# Designing a nanobody against a putative Se/S carrier protein

A glutamate with aspartates close on either side sits in a loop of our target, a putative Se/S carrier protein-like domain-containing protein from Bacillota. The site spans this acidic loop, a second loop and neighbouring helices. All structures and binding effects here are computed, not measured.

Target sequence: MKEKQFGVITFKSTHYAIKGDLIFKEHNINYRTIPTPREITRSCGLAIKFDLEDTDLVRDIIEKNQLTVEGIFKLIKDDQGYKAEKLN

Starting nanobody: QVQLVESGGGLVQAGGSLRLSCAASESLSSLGAMGWFRQAPGPEREFVATIILRLGFTYYRNSVKGRFTISRDNAKNTVYLQMNNMKPEDTAVYYCAAGLRYSLRSEKRVDYWGQGTQVTVSS

Predicted starting complex, target first:
């Protein structure tokens, strides 16, 4: 079964994705490194999945650690599959 | 087992202030987050405020931003909710909450609840 909605952080390169994984590993939140979903135009094949409830915390962790990200997205499943919405 | 003991509830006039306290039975360093939920008449407790104990980040329900402030005192294993400029719609039972994970934005993330303390705001 797939989740109905979740967050995704994208990166310009694998270098930044690996930094992101290291940073979030230390912050005890529910996250995973995943292949970048096809619904998102991407420049790197690795992304970080997180729970949407944690969006504000994720943004604060990114800012505090000066992590370079390409974008933050919300993926929502409806009757026709997943759609991606960019989060500010 | 972590026990949470609330204090500071009561009756207050609209525009007034109250400070709630929540003392934890163990060091705050053993927890990820603490916070406050409230329940007015209805089936669900609504999120009010949380503090991420290791990082110090705070988050608030939009309707209380600028009026309520969550803080902590690690030496006393206590979290506070300072409630200023209170309104009748703030009337509720306030519950202290703690979680082993960082986020406490929803009830499903709460590992430990207090018993609740009544807050009533009269007009």
């Amino acid at each position: 079964m797939k989740e109905k909605q979740f967050g995704v952080i994208t990166f310009k390169s694998t270098h930044y994705a690996i930094k992101g994984d290291l940073i979030f590993k230390e912050h005890n939140i529910n996250y995973r490194t995943i292949p970048t979903p096809r619904e998102i135009t991407r420049s790197c094949g690795l992304a970080i999945k997180f729970d949407l409830e944690d969006t504000d915390l994720v943004r604060d962790i990114i800012e505090k650690n000066q992590l370079t990200v390409e974008g933050i997205f919300k993926l929502i499943k409806d009757d026709q599959g997943y759609k991606a919405e960019k989060l500010n | 087992q972590v026990q949470l003991v609330e204090s500071g509830g009561g009756l207050v006039q609209a525009g007034g202030s109250l400070r709630l306290s929540c003392a934890a039975s163990e060091s705050l360093s053993s927890l990820g987050a603490m916070g406050w939920f409230r329940q007015a008449p209805g089936p669900e407790r609504e999120f009010v405020a949380t503090i991420i104990l290791r990082l110090g980040f705070t988050y608030y329900r939009n309707s209380v931003k600028g009026r309520f402030t969550i803080s902590r005192d690690n030496a006393k294993n206590t979290v506070y909710l300072q409630m200023n400029n209170m309104k009748p719609e703030d009337t509720a039972v306030y519950y202290c909450a703690a979680g082993l994970r960082y986020s406490l934005r929803s009830e499903k993330r709460v590992d430990y609840w207090g018993q609740g303390t009544q807050v009533t705001v009269s007009s």

Numbering runs sequentially along each chain, with no antibody scheme. The nanobody's CDR2 loop meets target E26, H27 and the helix carrying D56, L57, D60 and K64. Its CDR3 meets target N28, I29, D51, E53, D54 and D56. Every change is to the nanobody, and each mutant is made from, and compared with, the best design so far.

## S106Y

In CDR3, S106 hydrogen-bonds to target E53. If S106Y were built, would it bind better than the starting design?

Probably not; it is predicted to fall far short. No reliable binding arrangement emerges. The ring may be too large for a spot where serine's hydroxyl just reaches the glutamate.

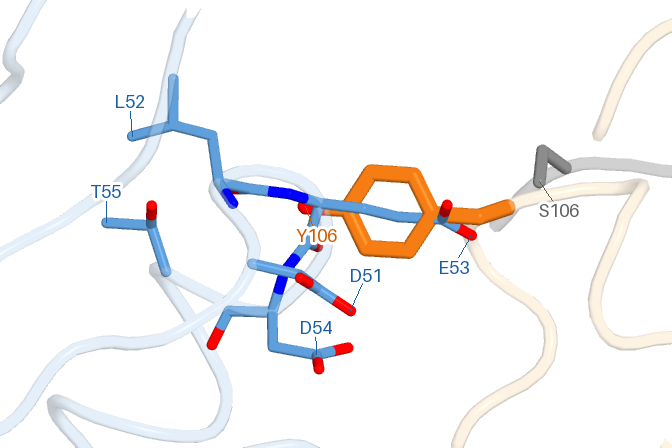
S106Y overlaid on the earlier design's pose near target D51, E53 and D54, with the old side chain gray, the new one orange and target residues blue. The close-ups each come from a single predicted structure, whose polar contacts are dashed; the text counts only contacts that most of the models share.

## R109K

R109, in CDR3, forms salt bridges with target D51, E53 and D54 and rests against E53. Does R109K strengthen, weaken or preserve binding?

It preserves it, by the computed estimate. Lysine pairs with D51 and E53 but not D54. Elsewhere, the backbones of nanobody L100 and Y102 gain hydrogen bonds to target N28, while nanobody R54 releases target E26 and Y102 leaves target I29. Keeping the charge seems sufficient, but with no gain, arginine stays.

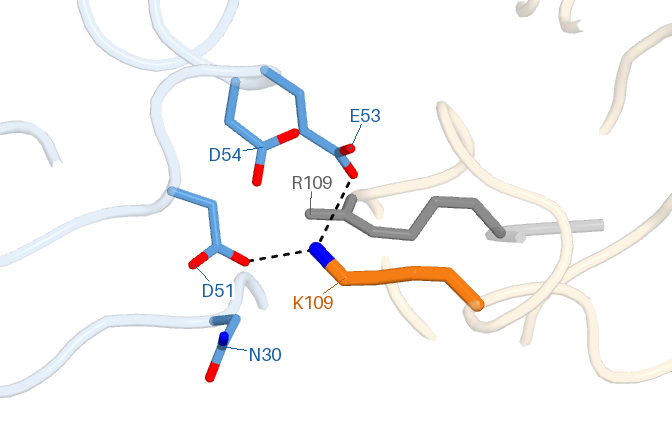
R109K beside target D51, E53 and D54.

## R101G and Y102L

In CDR3, R101 only grazes target N28, while Y102 lies against N28 and I29. Do R101G and Y102L together favour binding or disfavour it?

Neither, the prediction suggests, so they are not kept. Glycine makes no lasting contact, and leucine touches target H27 and I29. Apparently neither original side chain is essential, though opposing effects could cancel.

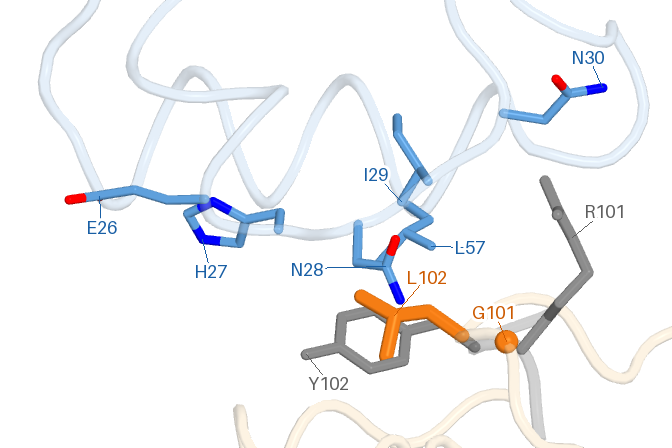
R101G and Y102L near target H27, N28 and I29.

## Y59R and R109H

Y59, in CDR2, covers target D56, L57 and D60 and hydrogen-bonds to D60, while R109 pairs with the acidic loop. If we make Y59R and R109H, do we lose affinity?

Yes, predicted affinity falls, and the mutant finds no convincing placement. One change removes an aromatic ring and the other most of a positive charge; either could be responsible.

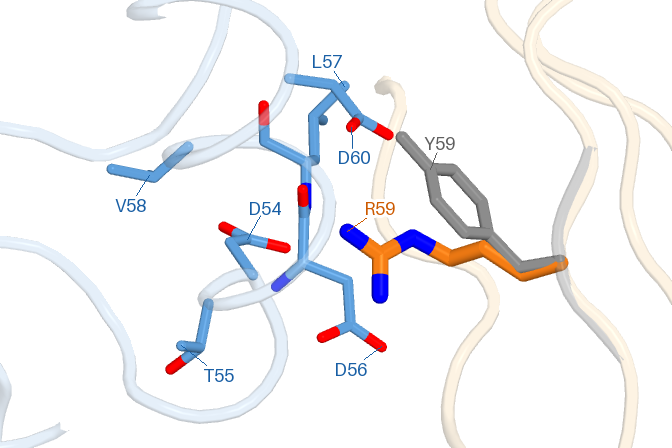
Y59R overlaid on the earlier pose near target D56, L57 and D60.

## Y102N

Nanobody Y102 leans on target N28 and I29. Would Y102N beat the best design so far?

Most likely yes, by prediction, and it is carried forward. Asparagine hydrogen-bonds to the backbone of target H27, touches N28 and pairs with it backbone to backbone. The nanobody's L100 backbone also bonds to N28, though its R54 loses target E26. A compact amide seems to suit this loop's exposed backbone better than a ring does.

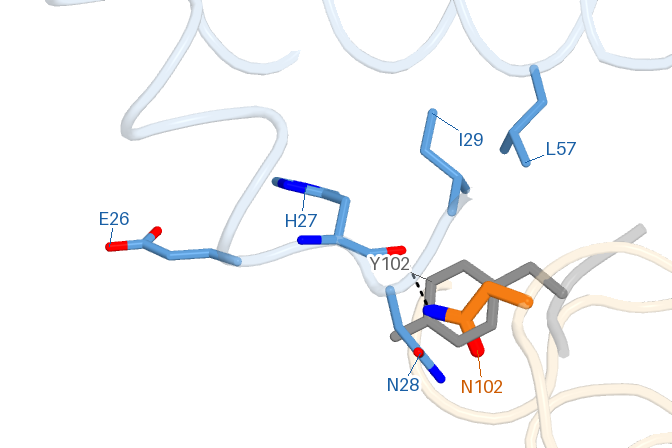
Y102N beside target H27, N28 and I29.

## R101K

Nanobody R101 now brushes target N28 and N30. Is R101K expected to strengthen, weaken or preserve binding?

It strengthens it, by this estimate, and joins Y102N in the best design so far. Lysine settles against both asparagines, perhaps because its slimmer tip fits more easily than arginine's broad one.

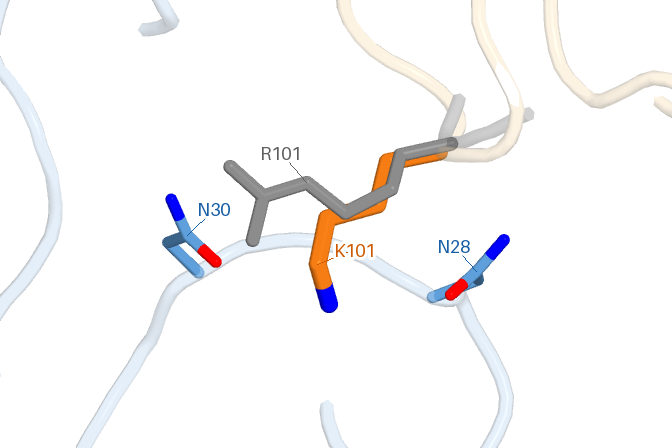
R101K beside target N28 and N30.

## L55Y and S106H

L55, in CDR2, rests on target H27, and S106 bonds to target E53. Do L55Y and S106H together favour binding or disfavour it?

They strongly disfavour it in the prediction, leaving no trustworthy complex. A ring at 106 echoes S106Y, but the tyrosine at 55 may contribute too.

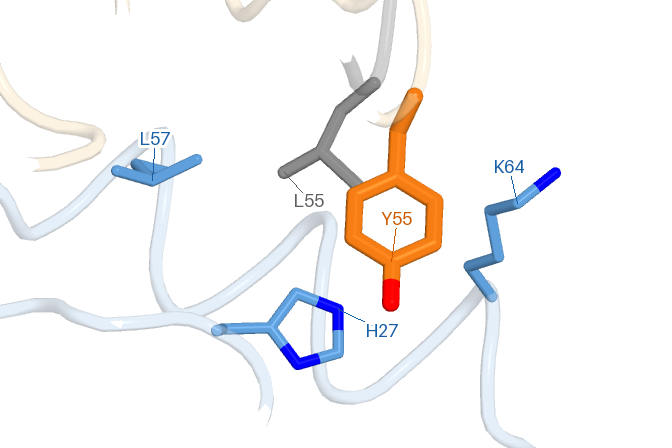
L55Y near target H27, L57 and K64.

## L55E

Nanobody L55 offers target H27 a nonpolar surface. If we make L55E, do we lose affinity?

Yes, modelled affinity falls. Yet glutamate still touches H27 and adds a hydrogen bond to it, while nanobody R105 gains contact with target E53. The contacts do not explain the loss; possibly a negative charge is unwelcome near so acidic a site.

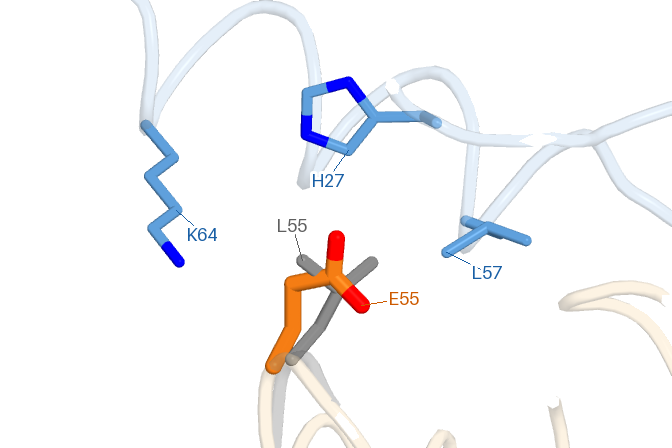
L55E near target H27, L57 and K64.

## S106D

The hydroxyl of nanobody S106 bonds to target E53. Would an S106D mutant outdo the best design so far?

Probably not; it is expected to be far weaker, and its position on the target is uncertain. Aspartate is small, but it likely repels E53. Together with the ring substitutions, this suggests a need for a small, neutral hydrogen-bond donor.

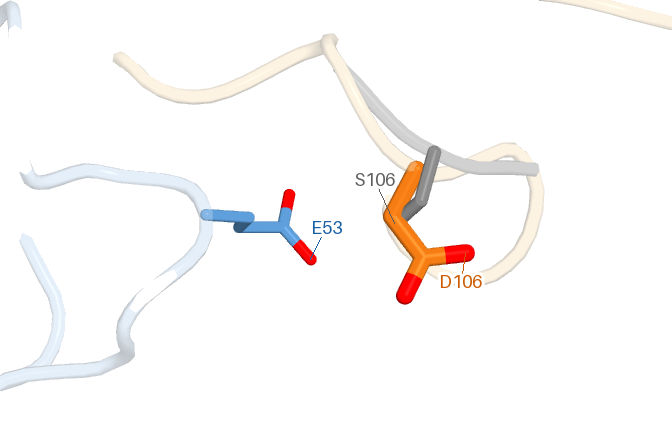
S106D overlaid on the earlier pose beside target E53.

## Y59R

Nanobody Y59 spans target D56, L57 and D60, bonding to D60. What is the estimate for Y59R alone: stronger, weaker or unchanged binding?

Much weaker, by this prediction, with no dependable fit. Nearby aspartates might seem to invite arginine, but charge apparently cannot replace a flat ring with a well-placed hydroxyl.

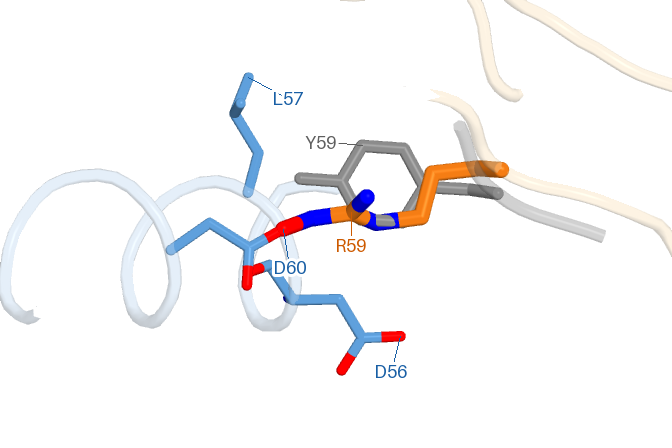
Y59R near target D56, L57 and D60.

## R105H

R105, in CDR3, forms a salt bridge with target D56. Does R105H favour binding or disfavour it?

It is predicted to disfavour it heavily, and no clear binding mode remains. Histidine is shorter and mostly neutral, so it probably cannot sustain the bridge.

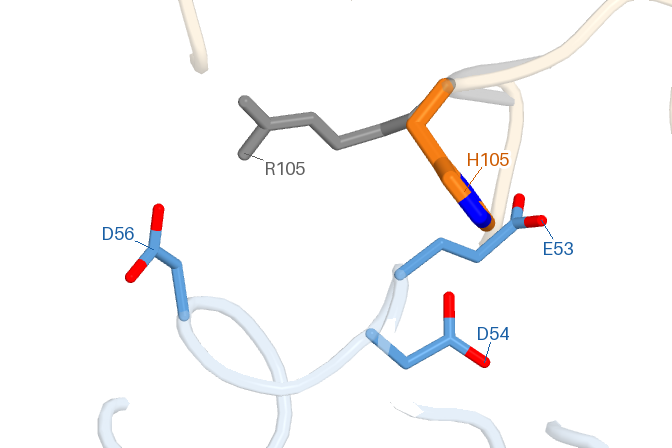
R105H overlaid on the earlier pose near target E53, D54 and D56.

## R109S

Nanobody R109 engages target D51, E53 and D54. If we make R109S, do we lose affinity?

Yes, computed affinity drops sharply, and the nanobody cannot be placed reliably. Serine lacks the reach and charge that arginine and lysine share, which likely leaves the acidic cluster without its partner.

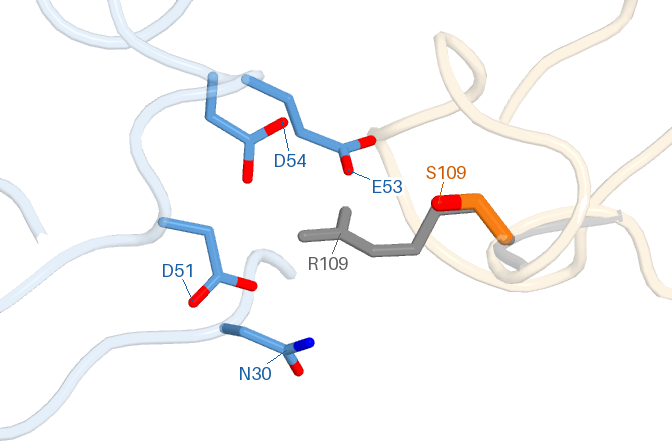
R109S overlaid on the earlier pose near target D51, E53 and D54.

## Y59W

Nanobody Y59 lies along the target helix at D56, L57 and D60, its hydroxyl bonded to D60. Would Y59W bind better than the best design so far?

Probably not; the prediction puts it far behind, without a credible complex. Aromatic character alone seems insufficient: tryptophan is bulkier and lacks the hydroxyl.

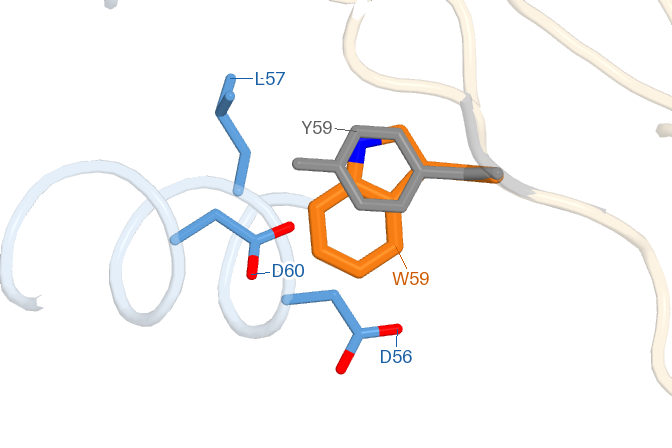
Y59W near target D56, L57 and D60.

## N102Y

Nanobody N102 bonds to the backbones of target H27 and N28 and touches N28. Does restoring tyrosine with N102Y strengthen, weaken or preserve binding?

It weakens it, by the modelled estimate. Tyrosine touches H27, N28 and I29 and keeps the backbone pairing with N28, but the bond to H27 goes. Nanobody S103 gains a bond to target E53, while nanobody K101 leaves target N30. The H27 bond may be worth more than broader contact.

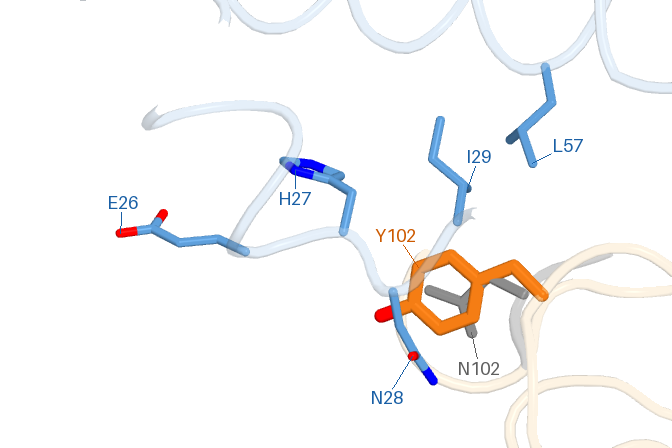
N102Y beside target H27, N28 and I29.

## R105K and R109K

Nanobody R105 pairs with target D56, and R109 with target D51, E53 and D54. Do R105K and R109K together favour binding or disfavour it?

They favour it, as predicted here, and both are kept. The lysines retain all those salt bridges, and K105 also rests on E53 and bonds to it through its own backbone. Nanobody I52 gains contact with target L57 and S103 bonds to E53, while K101 loses target N30.

Lysines may let CDR3 sit more snugly. R109K alone was neutral in an earlier design, but R105K is never tested alone, so the credit belongs to the pair.

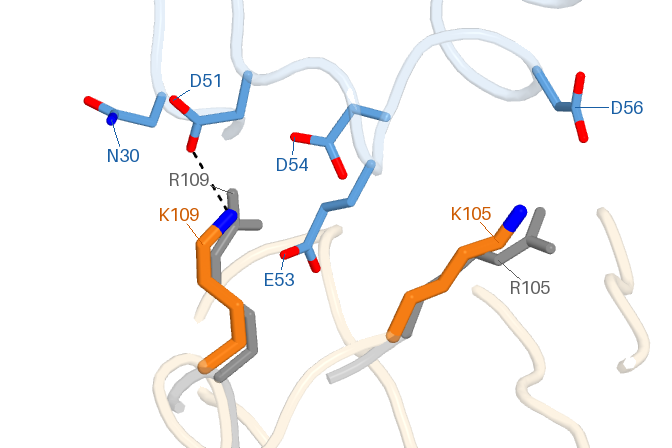
R105K and R109K beside target D51, E53, D54 and D56.

## L55Q and F57Y

In CDR2, L55 touches target H27, and F57 lies across target L57, D60 and K64. If we make L55Q and F57Y, do we lose affinity?

Yes, predicted affinity falls. Both new residues keep the same partners, so the contacts offer no explanation. Each adds polarity, which may be costly to bury, but their effects cannot be separated.

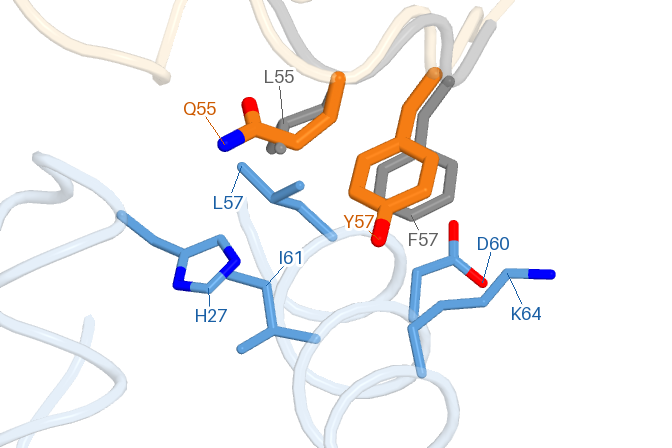
L55Q and F57Y near target H27, L57, D60 and K64.

## Y59G and N102Y

Nanobody Y59 holds the target helix at D56, L57 and D60, and N102 bonds to the backbones of target H27 and N28. Would Y59G with N102Y beat the best design so far?

Probably not; it is predicted to trail badly, with no well-defined placement. N102Y already cost something in an earlier design, and removing the whole side chain at 59 plausibly adds to the damage.

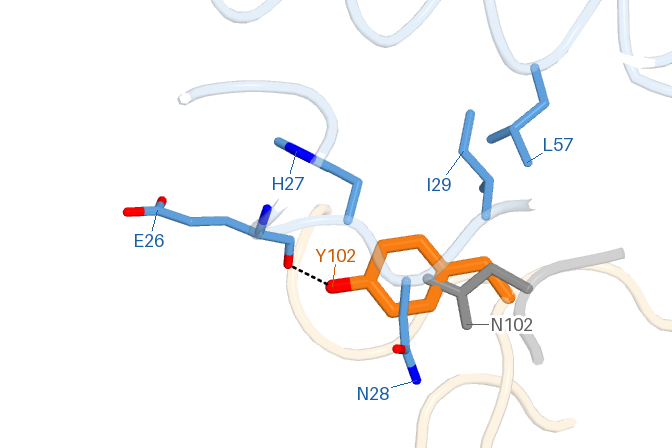
N102Y near target H27, N28 and I29.

## K105L

Nanobody K105 forms a salt bridge with target D56, rests on E53 and bonds to E53 through its backbone. Does K105L strengthen, weaken or preserve binding?

It greatly weakens it, by the computed estimate, and no reliable complex results. Like histidine, leucine lacks the long, positively charged side chain that D56 seems to need.

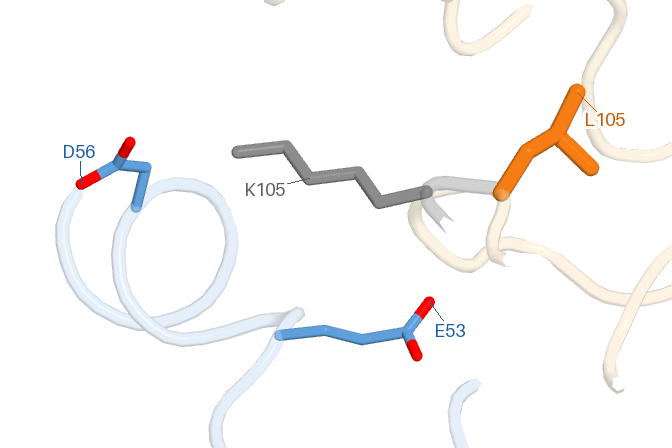
K105L overlaid on the earlier pose near target E53 and D56.

## What this target wants

The best design overall carries R101K, Y102N, R105K and R109K. It is predicted to bind far better than the start, with moderate confidence in the modelled interface.

Final nanobody: QVQLVESGGGLVQAGGSLRLSCAASESLSSLGAMGWFRQAPGPEREFVATIILRLGFTYYRNSVKGRFTISRDNAKNTVYLQMNNMKPEDTAVYYCAAGLKNSLKSEKKVDYWGQGTQVTVSS

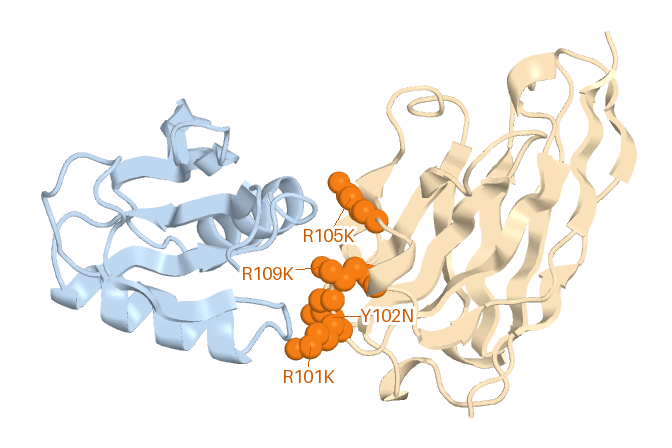
The final complex, with the target pale blue, the nanobody pale orange and side chains that differ from the start as orange spheres.

Against the target's acidic stretch from D51 to D56, the predictions favour long, positive side chains at nanobody positions 105 and 109, with paired lysines doing best. Serines at 103 and 106 supply hydrogen bonds there. At target H27 and N28, they favour asparagine at nanobody 102 to bond with the backbone, and lysine beside it at 101.

In CDR2, they favour tyrosine at 59 for its fit to the target helix and its bond to D60. Nonpolar L55 and F57 are worth retaining, although F57 is only changed as part of a pair.

The predictions argue against removing the charge at 105 or 109, putting a ring or an acid at 106, placing an acid at 55, or replacing Y59.